# Nanobody design against a bacterial YhcH/YjgK/YiaL family protein

Target sequence: MILAPLAHAERYLALHPLFSEAFAFLRRFDLDTLAPGIHAVRGDSVFAIVEAAEGRTREAARLESHRRYIDIQLILEGVDEMGWRPLSQCRQPLGDHDEDRDIRFFADAPATWVAAHAGMFCVFFPEDAHAPLVSSGPLRKVVMKVAVDASP

Starting nanobody, numbered sequentially along the chain: EVQLVESGGGLVQPGGSLRLSCAASGFTFSSFPLSWVRQAPGKGLEWIGRISQKGKTDYNPSLKSLVTISRDNSKNTLYLQMNSLRAEDTATYYCARQPGGVPYDVDNVNYYAYWGQGTTVTVSS

Co-folded model of the target and the binder:
């Protein structure tokens, strides 16, 4: 997993061929004005989910994992506290992997908590189980989905 | 490119039936769930229902008795059968697809990225 300010994103572009496109979207001058919902960037290979949330307690948050997509989660407003655990250490699945939504949930407790403030992003690879959206108040974020197996 | 093209709209009498079609191209049709959404004149988008890759359907409860969604993967075609039509069913009908890997509720129209141009159904006496 990665936690960094957006200004440092160039350091991480080599980790995936489509990260340059994903981070270019996150640097749009109009990013703060985008409507909630899905914004296509490169078909099914790169897309953005613009989200506003009220926040939840740590107890309400569950670890989730994705198989087909990498998450790049940029915080626009508020603070998103995110639980983390290596997927290899998750022993308590809450059902099967949902192929349509590309998600599996786990009852395992996070091993680590990080706080992402406005202007910061997290990268979660398929091996990174994460529990996002923990906050005492409202927050806004953009979740970039980057297909693991996409080629330029 | 992903293309969705609706057809089968037109004028129908109250109490009548209509079957809409959506021809899909530019993606592996059998690998994706697909949805129908409608918009009545002057109204917002209303999700009708969704059919999974394997044929499992999920419907807007308020429309469940009116509609049946089916798919023919050999023809890359999605269908909407509507029965007992009423004047309030007058709308433009769209087929729509999410990107893969969207972890949110399928009935939220904000989470659909690919849309057809729509086909208009008019129910009038």
């Amino acid at each position: 997993m990665i936690l960094a300010p957006l200004a440092h994103a160039e350091r991480y572009l080599a980790l995936h061929p489509l990260f340059s496109e994903a981070f270019a979207f996150l640097r749009r001058f109009d990013l703060d004005t985008l409507a909630p919902g899905i914004h296509a960037v490169r078909g099914d290979s790169v897309f953005a989910i613009v989200e506003a949330a009220e926040g939840r307690t740590r107890e309400a948050a569950r670890l989730e994992s994705h198989r087909r997509y990498i998450d790049i989660q940029l915080i626009l407003e508020g603070v998103d506290e995110m639980g983390w655990r290596p997927l290899s250490q998750c022993r308590q699945p809450l059902g099967d992997h949902d192929e349509d939504r590309d998600i599996r949930f786990f009852a395992d407790a996070p091993a680590t908590w990080v706080a992402a403030h406005a202007g910061m992003f997290c990268v979660f690879f398929p091996e990174d189980a994460h529990a996002p959206l923990v906050s005492s108040g409202p927050l806004r974020k953009v979740v970039m989905k980057v297909a693991v197996d996409a080629s330029p | 490119e992903v293309q969705l093209v609706e057809s089968g709209g037109g004028l129908v009498q109250p109490g009548g039936s209509l079957r809409l079609s959506c021809a899909a191209s530019g993606f592996t049709f059998s690998s994706f769930p697909l949805s129908w959404v409608r918009q009545a004149p002057g109204k917002g988008l209303e999700w009708i229902g969704r059919i999974s890759q394997k044929g499992k359907t999920d419907y807007n409860p308020s429309l469940k008795s009116l509609v049946t969604i089916s798919r023919d993967n050999s023809k890359n075609t999605l269908y909407l059968q509507m029965n007992s039509l009423r004047a309030e069913d007058t709308a433009t009908y769209y087929c729509a697809r999410q990107p893969g890997g969207v972890p949110y509720d399928v009935d939220n129209v904000n989470y659909y990225a690919y849309w057809g141009q729509g086909t208009t159904v008019t129910v009038s006496s």

All structures and binding effects described here are computed, not measured in a laboratory.

## CDR3 and CDR1 at the target's strands and loops

Round 1 tries P99D+D105P in CDR3. Binder P99 rests on target I38 and F47, and binder D105 forms a salt bridge with target R101. The predicted verdict is a greatly impaired binder, so the starting design remains the incumbent. The variant has no reliable placement on the target. A charge on a hydrophobic patch, a lost salt bridge or a proline-constrained backbone could each be responsible.

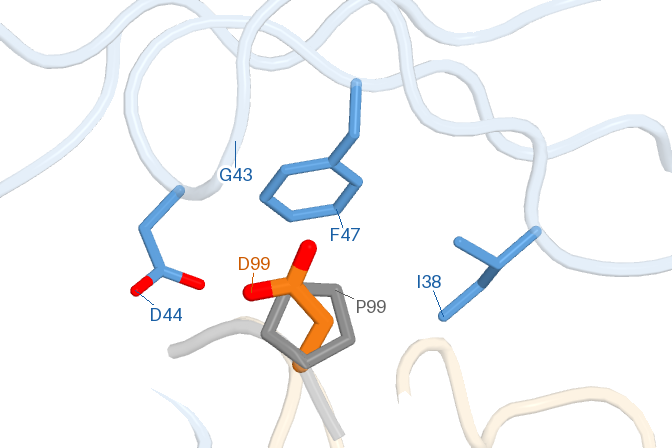
P99D laid onto the earlier pose near target I38, D44 and F47, with the old side chain gray, the new one orange and target residues blue. Dashes in these pictures mark polar contacts in a single prediction; some don't hold up in repeat predictions, and the text doesn't count them.

Round 2 tests P33S+Y104L. Binder P33, in CDR1, lies against target D100, while binder Y104, in CDR3, touches target I49 and E51 and hydrogen-bonds to the latter. Following these mutations, predicted binding is about as strong as before, and neither is kept. S33 hydrogen-bonds to target D100, and L104 retains only target I49. Either the bond to E51 is dispensable or the new one offsets its loss.

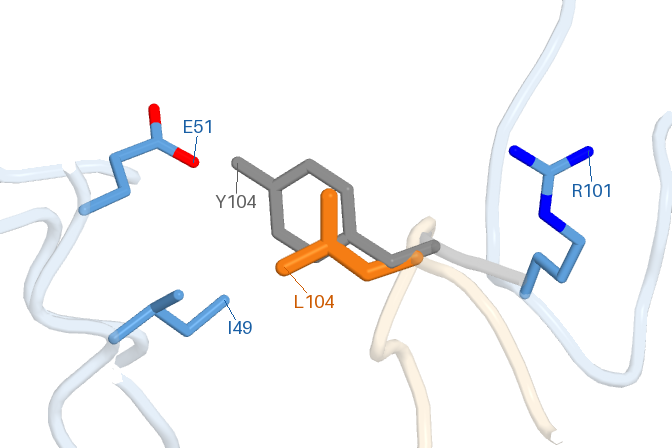
Y104L beside target I49, E51 and R101.

Round 3 makes Y111R in CDR3, where the tyrosine covers target G37 and I38. Judged against the incumbent, the computed effect on binding is a large reduction, and the mutation is dropped. No dependable bound arrangement emerges. This nonpolar surface probably suits an aromatic ring better than a flexible, charged side chain.

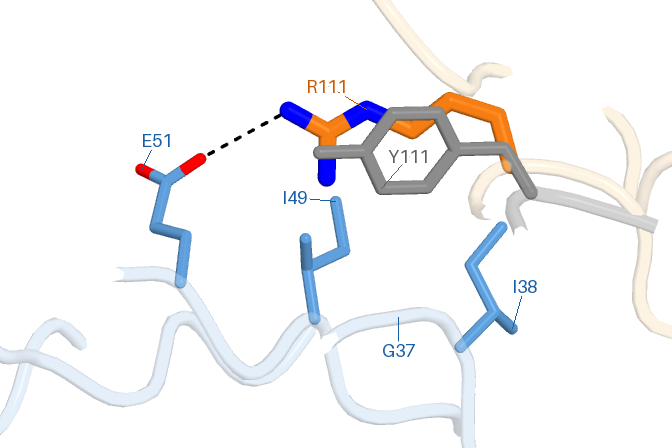
Y111R with target G37, I38, I49 and E51.

## Around target D100 and R101

Round 4 introduces Q98R at a CDR3 position with no consistent target contact. What follows is a predicted enhancement of binding, and the variant becomes the incumbent. R98 sits near the likewise positive target R101, and binder Y114 stops leaning on target G43. These contacts do not explain the gain, although the surrounding acidic target loop may welcome a positive charge.

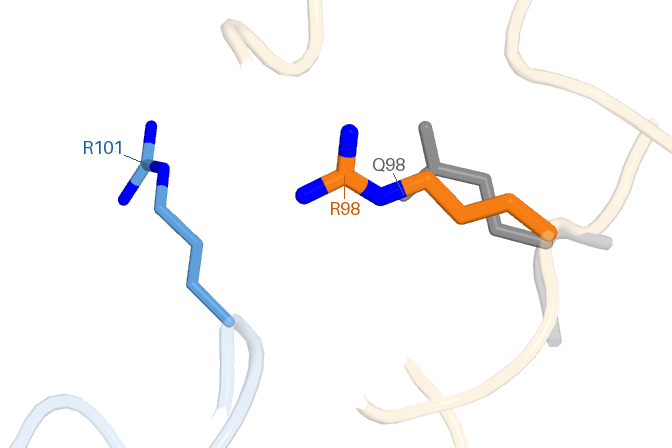
Q98R near target R101.

Round 5 combines P33G+G100L. Binder P33 contacts target D100, and binder G100, in CDR3, only grazes target F47, R68, Y69 and D100. The prediction for this pair is favorable, and both mutations are carried forward. G33 hardly reaches target D100, while L100 settles against target R68 and D100. The leucine plausibly fills space that glycine leaves empty, but its contribution cannot be separated from that of G33.

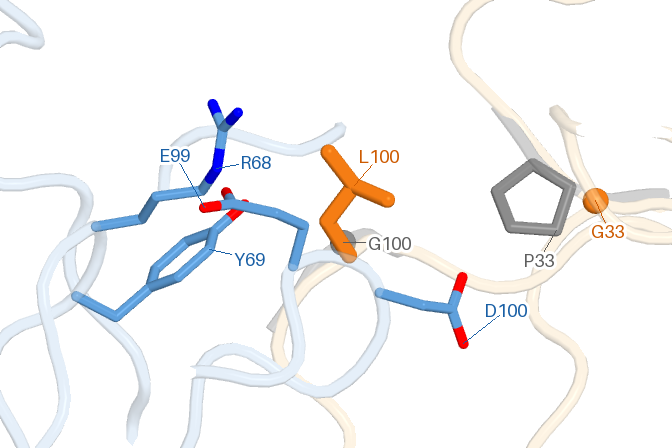
P33G+G100L among target R68, Y69, E99 and D100.

## CDR3 between target D44, F47 and D100

Round 6 tries R97K+V102Y. Binder R97 makes a salt bridge with target D44, and binder V102 sits on target I38 and F47. All told, the variant is expected to bind far more weakly, and the incumbent stands. Its position on the target is uncertain. Lysine may miss the geometry of the arginine's bridge, tyrosine may be too large for the valine's place, or both.

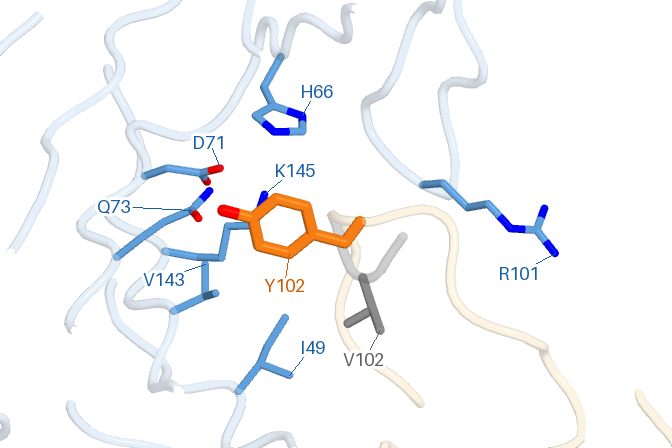
V102Y laid onto the earlier pose, near target I49, H66, D71, R101 and K145.

Round 7 tests R98A+V102F. In the incumbent, binder R98 forms a salt bridge with target D100 while staying near R101, and binder V102 meets target I38 and F47. The computed verdict is a severely impaired binder, which is set aside. A98 has no lasting contact, and F102 lies against target R101 instead of the hydrophobic patch. Binder Y104 leaves target I49, while binder F32 gains contact with target D44. Both aromatic replacements at 102 accompany large losses, suggesting a size limit, though neither is tested alone.

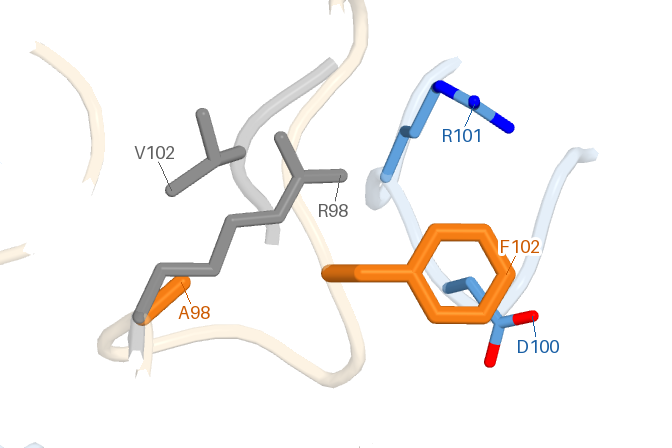
R98A+V102F by target D100 and R101, with the old binder laid onto the new pose.

Round 8 makes G101P+D105Y. Binder G101 shares a backbone-to-backbone hydrogen bond with target D100, and binder D105 now only brushes target R101. Following the change, modelled binding is much weaker, and the pair is discarded. The variant cannot be placed with confidence. Proline lacks an amide hydrogen and restricts the backbone, so it could disrupt the glycine's bond, though the tyrosine may also contribute.

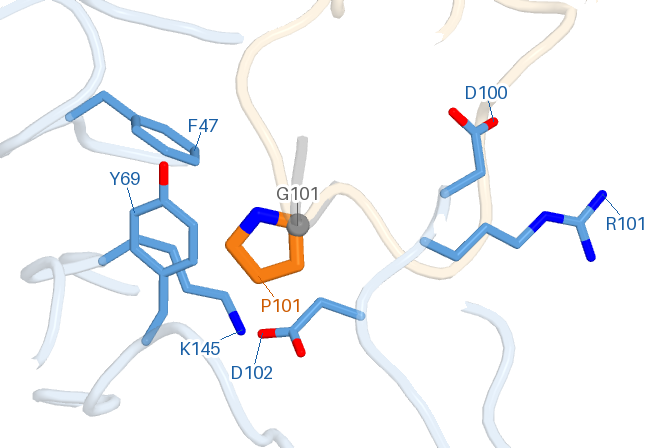
G101P with target F47, Y69, D100 and R101.

Round 9 introduces P99Y, replacing the binder proline that rests on target I38 and F47. Relative to the incumbent, the predicted effect is a steep reduction in binding, so proline stays. Y99 touches both residues and also target D44. Elsewhere, binder L100 loses target R68, binder Y111 loses target I49, and binder N110 loses its backbone hydrogen bond with target I38. The larger ring seems to gain contact by displacing the rest of CDR3.

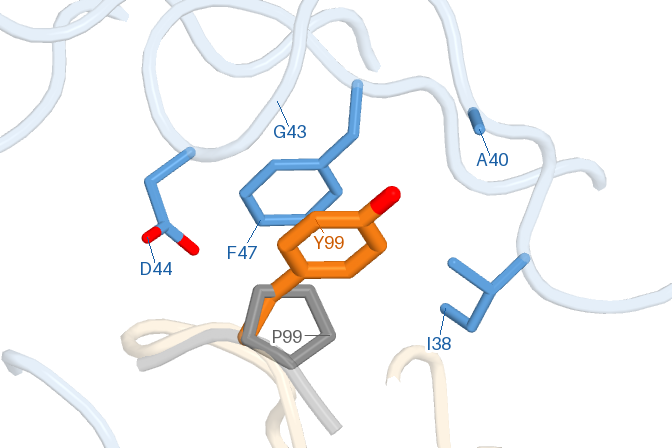
P99Y against target I38, D44 and F47.

Round 10 tests Y114T. This binder tyrosine hydrogen-bonds to the backbone of target G43 and D44 and to the D44 side chain. The expected consequence is impaired binding, and the mutation is not retained. T114 makes no persistent contact, probably because its hydroxyl cannot reach as far.

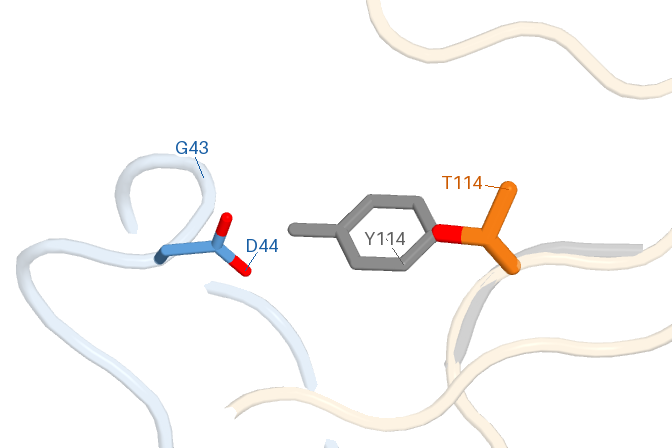
Y114T opposite target G43 and D44.

## The target's E99–D102 loop and other contact sites

Round 11 combines Y104R+V106M in CDR3. Binder Y104 touches target I49 and hydrogen-bonds to E51, while binder V106 just skims target R101. The pair has essentially no predicted effect, and the incumbent is unchanged. R104 forms a salt bridge with target E51 and a backbone hydrogen bond to R101, and M106 lies on target D100 and R101. Binder R98 loses its bridge to target D100, so gains and losses may cancel.

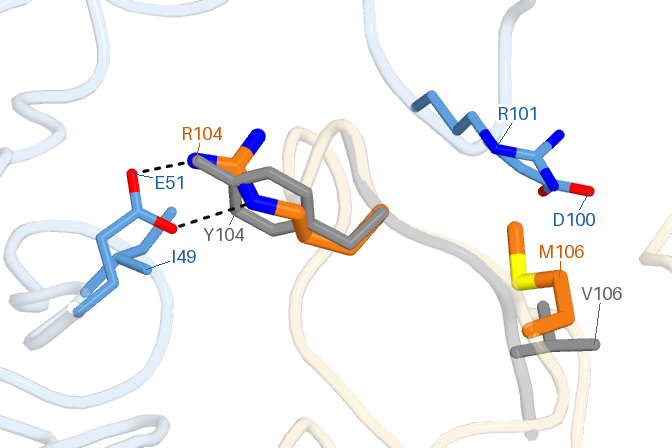
Y104R+V106M with target I49, E51, D100 and R101.

Round 12 tries Q53R+V106W. Binder Q53, in CDR2, has only marginal contact with target D100, as does binder V106 with target R101. All told, the variant is predicted to bind more strongly and becomes the incumbent. R53 lies against target E99, though near the like-charged R68, and W106 covers target D100. Binder D105 regains its salt bridge with target R101. Meanwhile, binder R98 loses its bridge to target D100, and binder P99 and Y104 leave target I38 and I49, respectively. Fuller coverage of the acidic loop may outweigh these losses, but neither mutation can be credited alone.

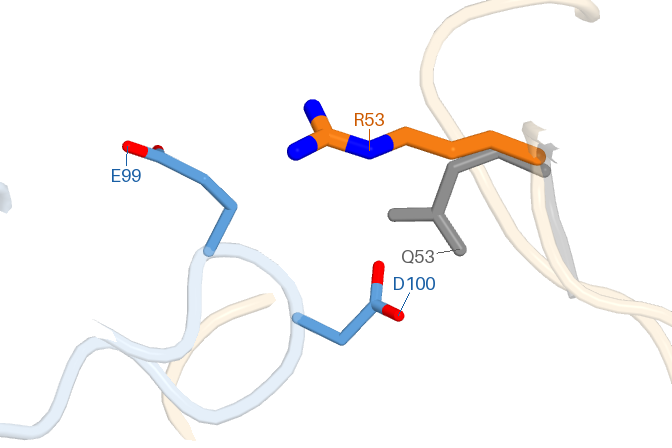
Q53R beside target E99 and D100.

Round 13 makes G101L at the binder glycine whose backbone bonds to that of target D100. The modelled verdict is a heavily impaired binder, and glycine is kept. No credible complex is found. Leucine has the amide hydrogen that proline lacks, so a need for glycine's small size or flexibility better fits both replacements.

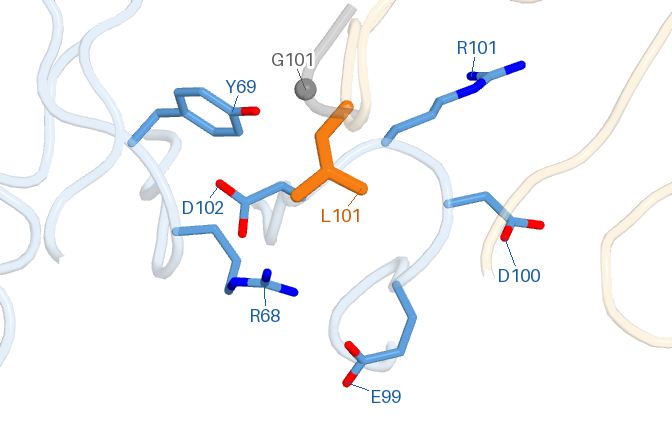
G101L among target R68, Y69, D100 and R101.

Round 14 tests R97N+W106D. Binder R97 pairs with target D44, and binder W106 rests on target D100. Following these mutations, computed binding is far weaker, and neither is adopted. N97 has no stable contact, while D106 bridges to target R101 in place of binder D105. Binder L100 loses target R68, and binder Y114 loses its bond to target G43. Binder R53 gains a salt bridge with target E99, and binder R50 meets target D100 near the like-charged R101. Together with round 6, this suggests that the arginine's bridge to D44 matters, although both rounds carry a second mutation.

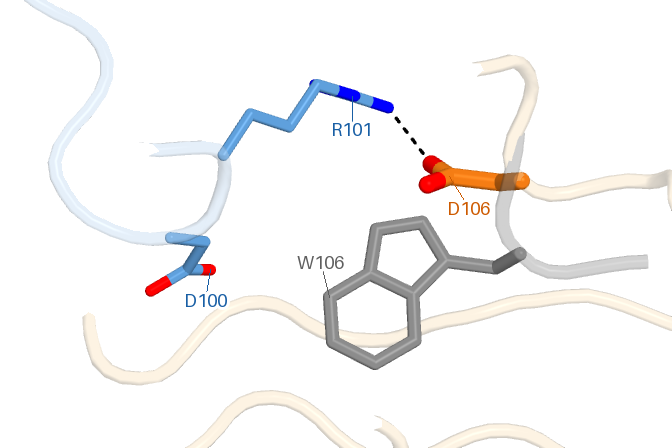
W106D next to target D100 and R101.

Round 15 introduces R98K+Y112M in CDR3. Binder R98 lies near target R101, and binder Y112 makes glancing contact with target I38. Against the incumbent, the expected effect on binding is a large reduction, and the pair is rejected. K98 scarcely reaches target D100 and R101, and M112 holds no regular contact. Binder P99 regains target I38, but binder Y114 loses its hydrogen bonds to target D44, and binder Y104 its backbone bond to target R101. The mutated residues' own contacts explain little, so one or both may help shape CDR3.

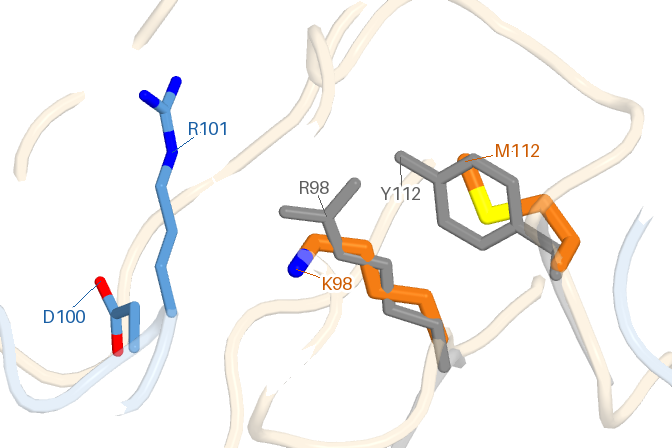
R98K+Y112M with target D100 and R101.

## The whole interface

The best design comes from round 12 and carries P33G+Q53R+Q98R+G100L+V106W. It is predicted to bind far better than the starting nanobody, with a confidently modelled interface.

Final sequence: EVQLVESGGGLVQPGGSLRLSCAASGFTFSSFGLSWVRQAPGKGLEWIGRISRKGKTDYNPSLKSLVTISRDNSKNTLYLQMNSLRAEDTATYYCARRPLGVPYDWDNVNYYAYWGQGTTVTVSS

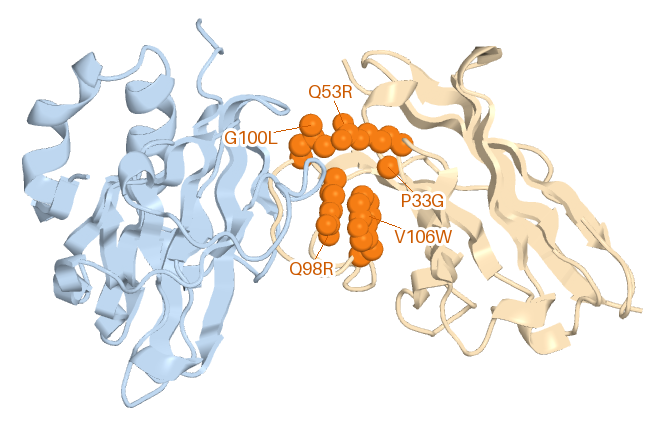
The final complex, with the target pale blue, the binder pale orange and side chains that differ from the start as orange spheres.

The predictions favor an interface carried mainly by CDR3. On the target's G37, I38 and F47 patch, they favor compact nonpolar residues at binder 99 and 102 and tyrosine at 111, alongside the backbone bond from binder N110. At target G43 and D44, they favor arginine at binder 97 and the long hydrogen-bonding reach of tyrosine at 114.

Around target E99, D100 and R101, the preferred binder keeps glycine at 101 and arginine at 98, with D105 supplying a salt bridge. Larger side chains at binder 53, 100 and 106 (arginine, leucine and tryptophan) accompany predicted gains, though only in paired mutations. Binder 33 and 104 appear more tolerant of substitution.

The predictions argue against replacing binder G101, adding bulk at 99, putting arginine at 111 or shortening 114. Paired mutations also cast doubt on charge at 99, aromatic rings at 102 and lysine as a stand-in for arginine at 97 or 98.